Side-chain swaps in a minibinder against ribosomal protein S6

The target was the chloroplastic 30S ribosomal protein S6 from Rhodophyta.

Target sequence: MILNNYETIYILRPNTSEDTSIELINSYKFIIQSHGGQNIFVQHKGRRHLSFSIKNNYDGIYVQINYEGNGVIVKALEKAMKFNDSIIRYLTIRQNLTHANIVQI

Starting binder sequence: MLKVRVLKSEYEDIKQRFLKNTDFTAPAVEVSDGGNGTYIVTIDVEDPEKLAKYLLDNYDVEILN

Structure prediction before any mutation:
């Protein structure tokens, strides 16, 4: 099985409870693991202002998941995020880099 | 699909702009080492010409397509 390095960043609505945030992290880890993903690292980056102000300013809660997986995993993960009302935004980056080039936020 | 060379020094700002910019949907993105202090970023978006114009207007990038 060939796995690639991925980084998925998602942003939660600021009113999302801690319990919901933890449930989502566990749910997303389960999706990755159940499809054969591995080396999962979750970083709760905390609340940040969304400073781009064409519309109302928003806060958001940033969470980053780094993992080894494949396209099936990415599609399943992003489908779950797309249909979750607590998720404002998400982005997945496939990283074809060495360990020395992995960047922490 | 847009393929672009970006400066490593600008990459994190570009990434944050995608996360915050409501004009772009969540694209499929791949990043690899481009050498000479650059990354090569491949972005699968609906309107690659709009993204290319945005990047050229705001960053020191090279369109590779």
């Amino acid at each position: 099985m060939i796995l690639n390095n991925y980084e998925t960043i998602y942003i939660l609505r600021p009113n999302t409870s801690e319990d919901t945030s933890i449930e989502l992290i566990n749910s997303y880890k389960f999706i990755i693991q159940s499809h054969g993903g591995q080396n999962i690292f979750v970083q709760h980056k905390g609340r940040r202002h969304l400073s781009f102000s064409i519309k109302n300013n928003y806060d958001g809660i940033y969470v980053q998941i780094n993992y080894e997986g494949n396209g099936v995993i990415v599609k399943a993960l992003e489908k779950a995020m797309k249909f979750n009302d607590s998720i404002i935004r998400y982005l997945t980056i496939r990283q074809n880099l060495t360990h020395a080039n992995i960047v922490q936020i | 699909m847009l393929k672009v060379r970006v400066l490593k020094s600008e990459y994190e700002d570009i990434k944050q702009r995608f996360l915050k910019n409501t004009d772009f949907t969540a694209p499929a993105v791949e990043v690899s080492d481009g050498g000479n202090g650059t990354y090569i970023v491949t972005i699968d978006v609906e309107d690659p010409e709009k993204l290319a114009k945005y990047l050229l207007d705001n960053y020191d990038v090279e369109i590779l397509n």

All structures and binding outcomes described here were predicted computationally, not measured.

1. Introduced into the binder, S32K gave a lower predicted affinity. S32, on the binder's second strand, had rested against target N96, whereas the variant could not be placed reliably. A long, positive side chain may have suited this site poorly, and the starting design remained the parent sequence.

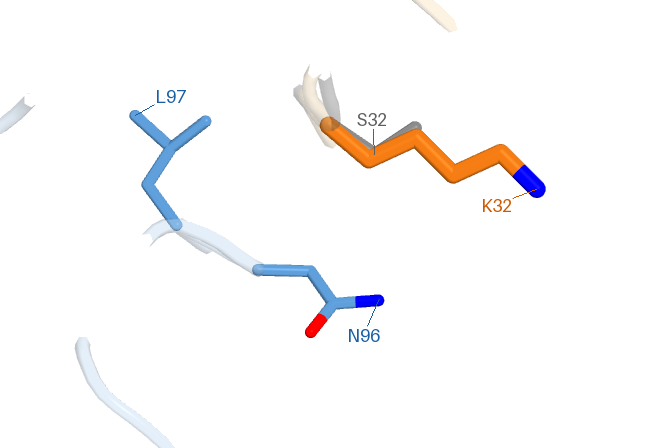
S32K laid onto the earlier pose near target N96 and L97, with the old side chain gray, the new one orange and target residues blue. These views use one predicted model apiece and draw its polar contacts as dashes; the description keeps to bonds found in a majority of the models.

2. With V31A+S32E in place, the target was predicted to be engaged worse than by the parent sequence. Binder V31 had packed against target I93 and Q95 and formed backbone hydrogen bonds with R94 and N96. No dependable pose emerged. Alanine may have left this strand pairing less supported, but its effect could not be separated from that of S32E.

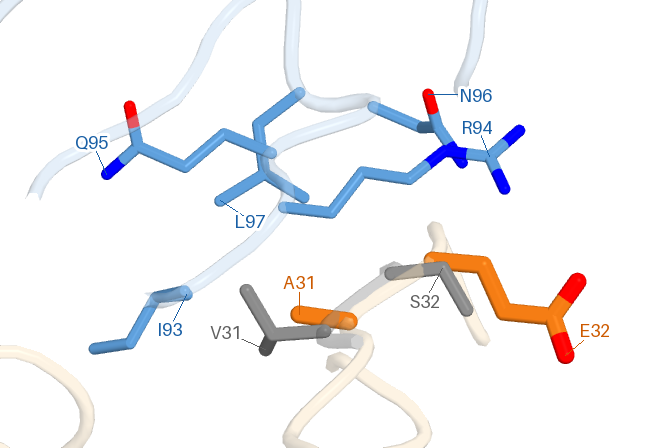
V31A+S32E beside target I93, R94, Q95, N96 and L97.

3. Swapping in E12F+L19R produced a weaker predicted binder, with no well-defined placement. In the binder's first helix, E12 had lacked a steady partner, while L19 had lain against target I9 and L91. Putting a charge on that hydrophobic surface was a plausible cause, although neither swap was tested alone.

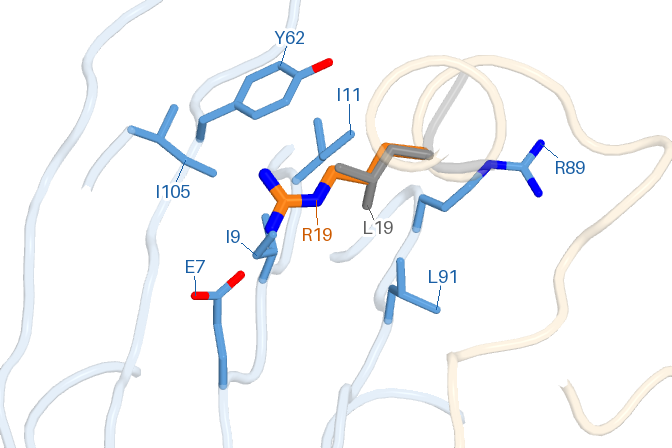
L19R laid onto the earlier pose, with target I9, I11, Y62, R89 and L91.

4. Our model estimated that R17V greatly boosted binding, and the variant became the parent sequence. R17, in the binder's first helix, had only grazed target F52, and valine made no lasting contact. Elsewhere, binder F18 gained packing with target L91, while binder A26 left target Y90. These contacts did not explain so large a gain, though removing a charge near F52 may have helped.

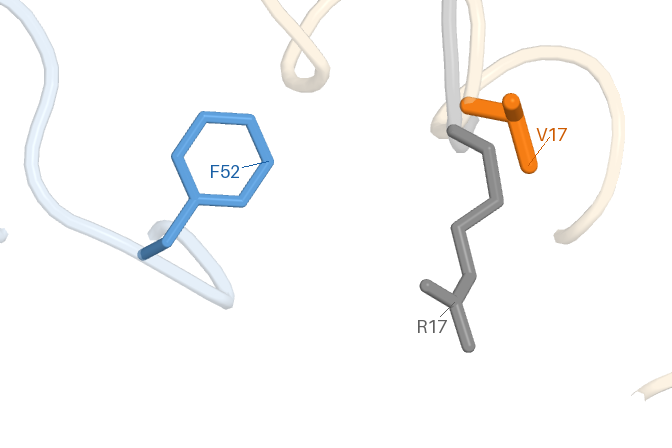
R17V shown with target F52.

5. K15Q weakened predicted binding severely. From the first helix, binder K15 had formed a salt bridge with target E7 while lying against I9 and I93. The variant had no reliable pose, possibly because glutamine offers neither lysine's charge nor as long a hydrocarbon stem.

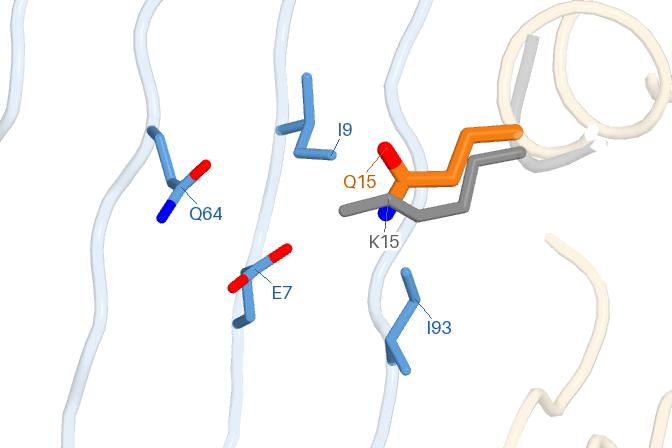
K15Q among target E7, I9, Q64 and I93.

6. With K20E, the binder's modelled hold on the target was essentially unchanged, and the parent sequence stayed. In the first helix, lysine had packed against target F52; glutamate instead met L50 and hydrogen-bonded to Y62 and to S51, including its backbone. The cost of stripping water from a carboxylate may have offset these new bonds.

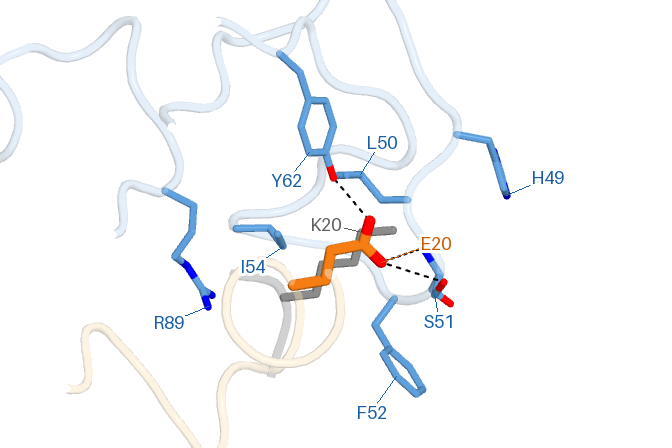
K20E with target L50, S51, F52 and Y62.

7. Introduced together, L19I+K20E roughly conserved predicted affinity and were not retained. Binder I19 kept leucine's contacts with target I9, I11, L91 and R89 and added Y62, while binder E20 again bonded to target S51 and Y62. Since K20E alone had been neutral, position 19 apparently tolerated another aliphatic residue of the same size.

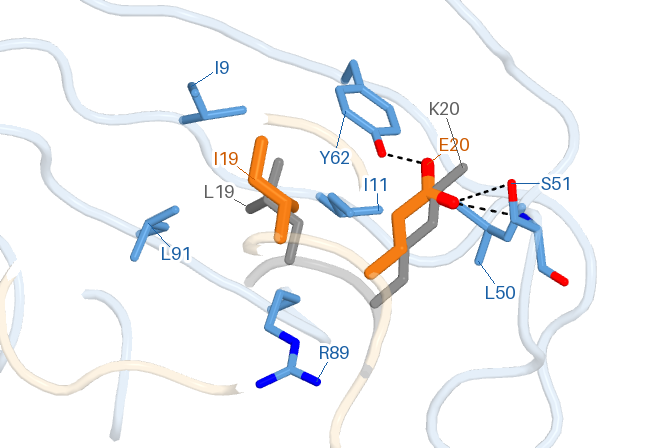
L19I+K20E with target I9, I11, L50, S51, Y62 and L91.

8. With V29Y in place, predicted engagement of the target was far worse than for the parent sequence. V29, on the binder's second strand, had sat against target I93 and paired with the backbone of R94. The variant could not be positioned with confidence, suggesting that a bulky ring was hard to fit where the strands met.

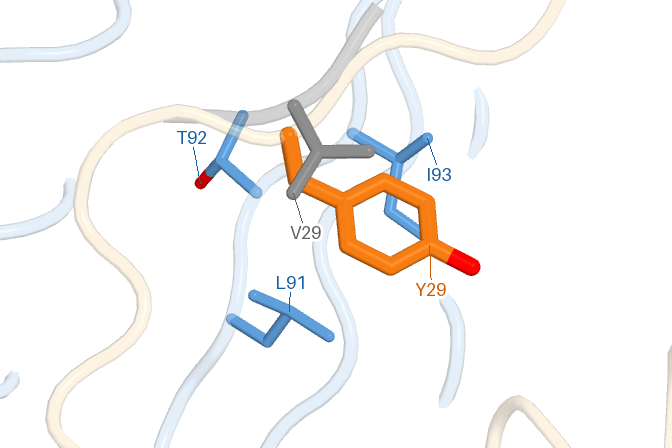
V29Y beside target L91, T92 and I93.

9. Swapping in Q16F+S32L left a weaker predicted binder. Binder Q16, in the first helix, had only brushed target Y62; phenylalanine packed against R48, L50 and Y62, while binder L32 still met target N96. However, the pose shifted, and binder F18 and P27 both lost target L91. The added packing may have come at the expense of the overall fit.

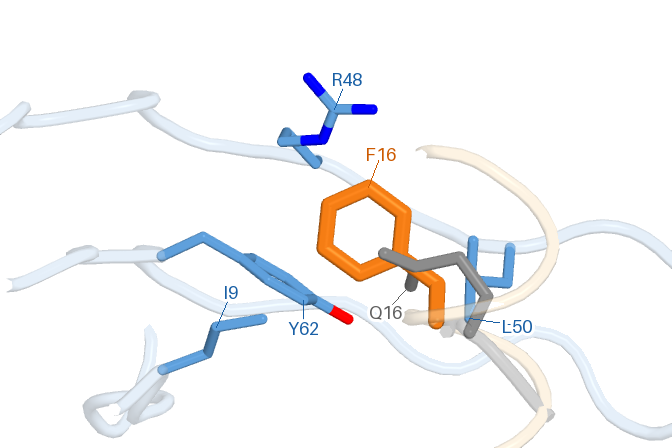
Q16F with target I9, R48, L50 and Y62.

10. Our model estimated that Y39W sharply diminished binding. Y39, on the binder's third strand, had leaned on target L97, whereas tryptophan found no consistent partner. The larger ring system probably could not occupy the same space, so aromatic character alone seemed insufficient.

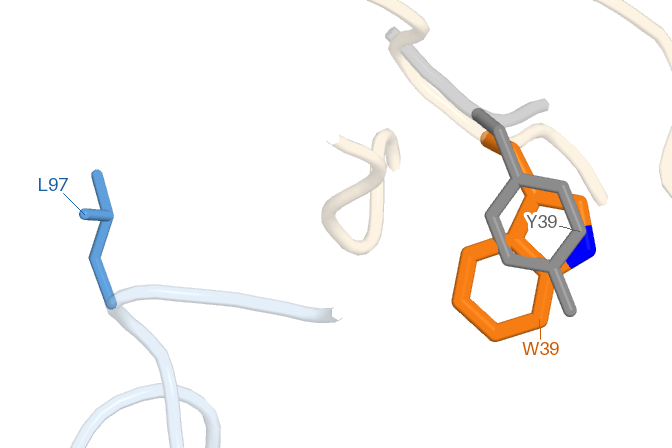
Y39W shown with target L97.

11. K20E+A26I strengthened predicted binding, and both swaps entered the parent sequence. Binder E20 again hydrogen-bonded to target S51 and Y62. In the binder's loop, I26 lightly touched target L91 where alanine had made no steady contact, and binder L19 extended its packing to target Y62, R89 and Y90, although F18 and P27 lost theirs with L91. Because K20E alone had been neutral, the gain pointed to A26I, perhaps acting together with the glutamate.

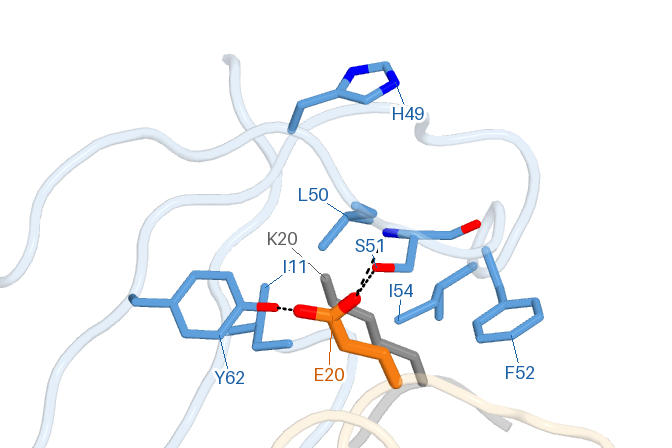
K20E among target L50, S51, F52, I54 and Y62.

12. With K15H+T22F, the binder's computed hold loosened greatly, and no trustworthy pose remained. Binder K15 had paired with target E7, and the binder's loop residue T22 had rested on target I54. Histidine is shorter than lysine and mostly neutral, so a lost salt bridge would agree with K15Q, although T22F may also have contributed.

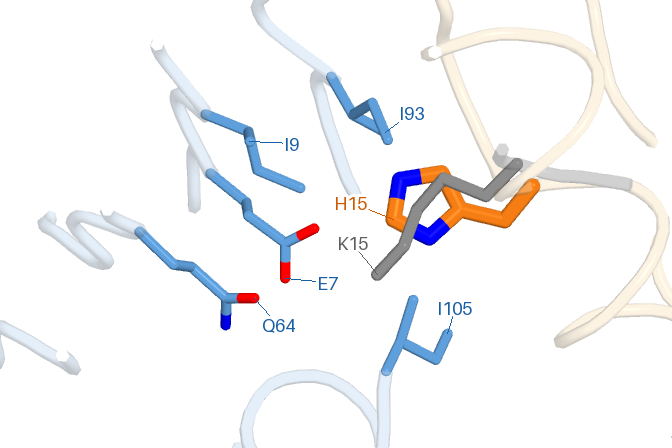
K15H with target E7, I9, Q64 and I93.

13. Introduced into the binder, F18L+T22E improved predicted affinity and were carried forward. F18, in the binder's first helix, had skimmed target R89 and L91; L18 made a backbone hydrogen bond to R89. Binder E22 preserved threonine's packing on target I54 and added a hydrogen bond to the K55 backbone, plausibly through its longer reach. Either swap could have supplied the gain.

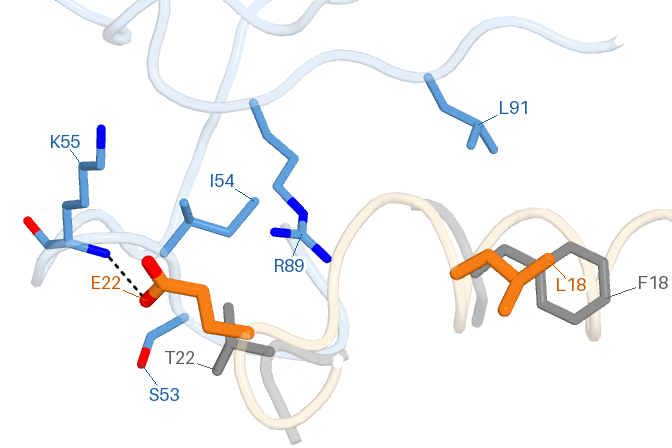
F18L+T22E with target S53, I54, K55, R89 and L91.

14. With E30V in place, the target was predicted to be engaged about as well as by the parent sequence, which was kept. E30, on the binder's second strand, had packed against target R94 and N96 and hydrogen-bonded to the latter. Valine scarcely reached either, suggesting that these side-chain contacts contributed little.

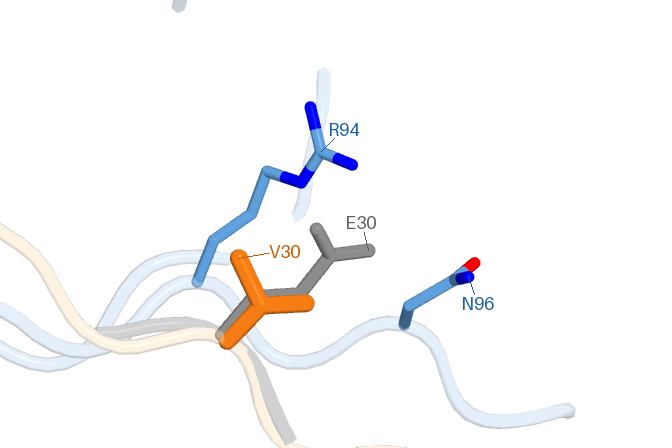
E30V beside target R94 and N96.

15. Swapping in E20M+Y54L yielded a weaker predicted binder. Binder M20 packed against target I11, L50 and Y58 but lacked glutamate's hydrogen bonds to Y62 and the S51 backbone. In the binder's second helix, Y54L removed a glancing contact with target F52. Binder L18, N21 and E22 also lost contacts. Glutamate may have steadied this region, but the swaps were not tested separately.

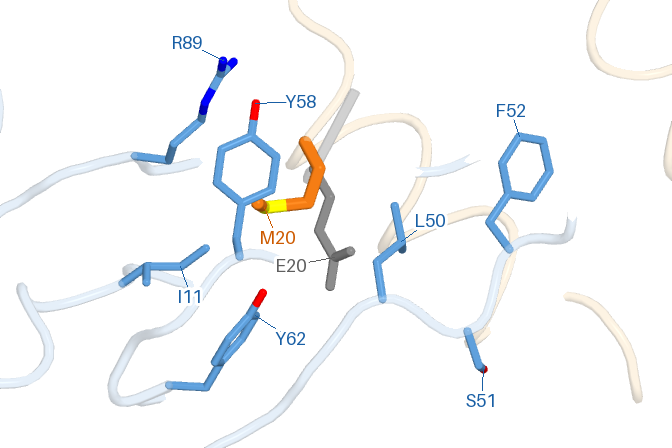
E20M with target I11, L50, S51, Y58 and Y62.

16. Our model estimated that V17M boosted binding, making this variant the parent sequence. Binder V17 had been at the edge of contact with target F52, whereas methionine packed against it. A flexible, uncharged side chain presumably suited the aromatic ring, offering more reach than valine without the charge of the original arginine.

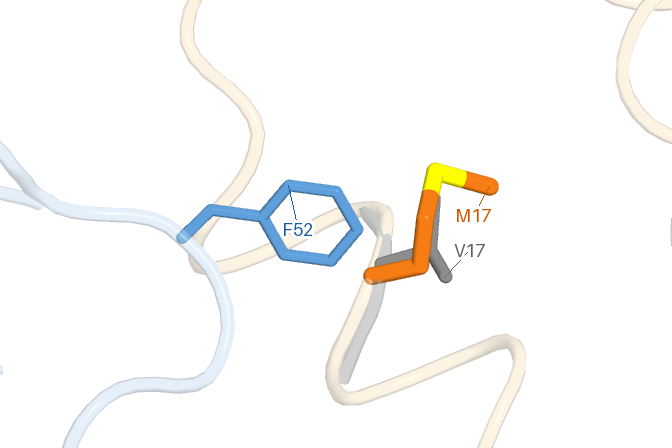
V17M shown with target F52.

17. E30T weakened predicted binding and was not kept. Binder T30 packed against target R94 just as glutamate had, so the contacts did not explain the decline. Nor was lost charge or β-branching a sufficient reason, since valine had been tolerated here in an earlier parent sequence.

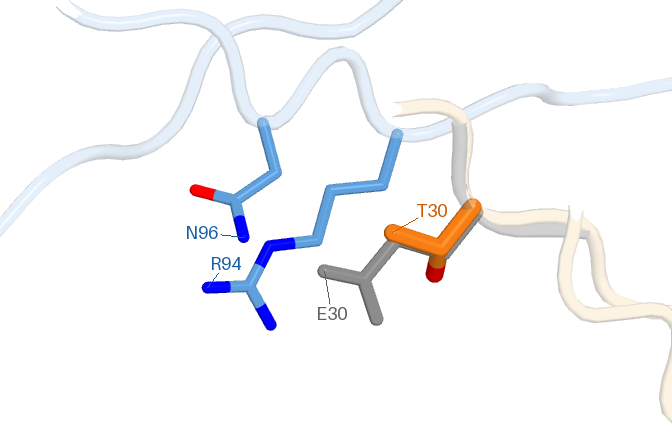
E30T beside target R94 and N96.

The best design overall came from trial 16. It differed from the start by R17M+F18L+K20E+T22E+A26I, had a confidently modelled interface and was predicted to bind far better.

Final binder sequence: MLKVRVLKSEYEDIKQMLLENEDFTIPAVEVSDGGNGTYIVTIDVEDPEKLAKYLLDNYDVEILN

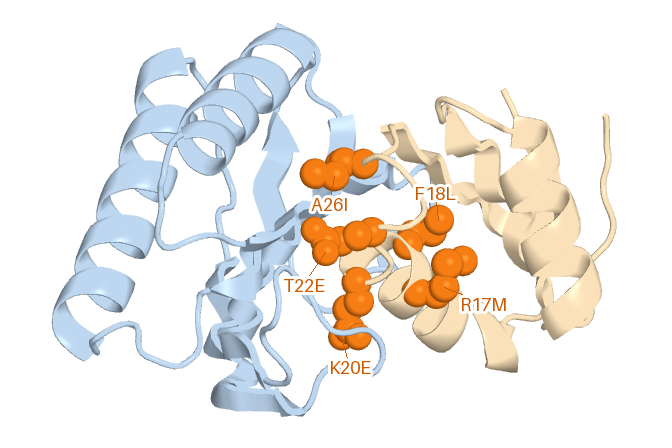
The final complex, with the target pale blue, the binder pale orange and side chains that differ from the start as orange spheres.

Taken together, the predictions favored a binder whose first helix covered the target's sheet while its second strand paired with target R94 and N96. On the helix, they favored lysine at 15, opposite target E7, and leucine or isoleucine at 19, over target I9, I11 and L91. On the binder's strands, they favored keeping compact valines at 29 and 31 against target I93, serine at 32, and tyrosine at 39 against target L97.

Facing the target's L50–K55 loop, the preferred binder combined methionine at 17, for packing on target F52, with glutamates at 20 and 22 that accepted hydrogen bonds from the target's backbone. Leucine at 18 and isoleucine at 26 accompanied them near target R89. The predictions argued against K15Q, S32K, E30T and added bulk at 29 or 39. Less certainly, because the evidence came from paired swaps, they disfavored histidine at 15, a ring at 16, a charge at 19, methionine at 20 and a shortened side chain at 31.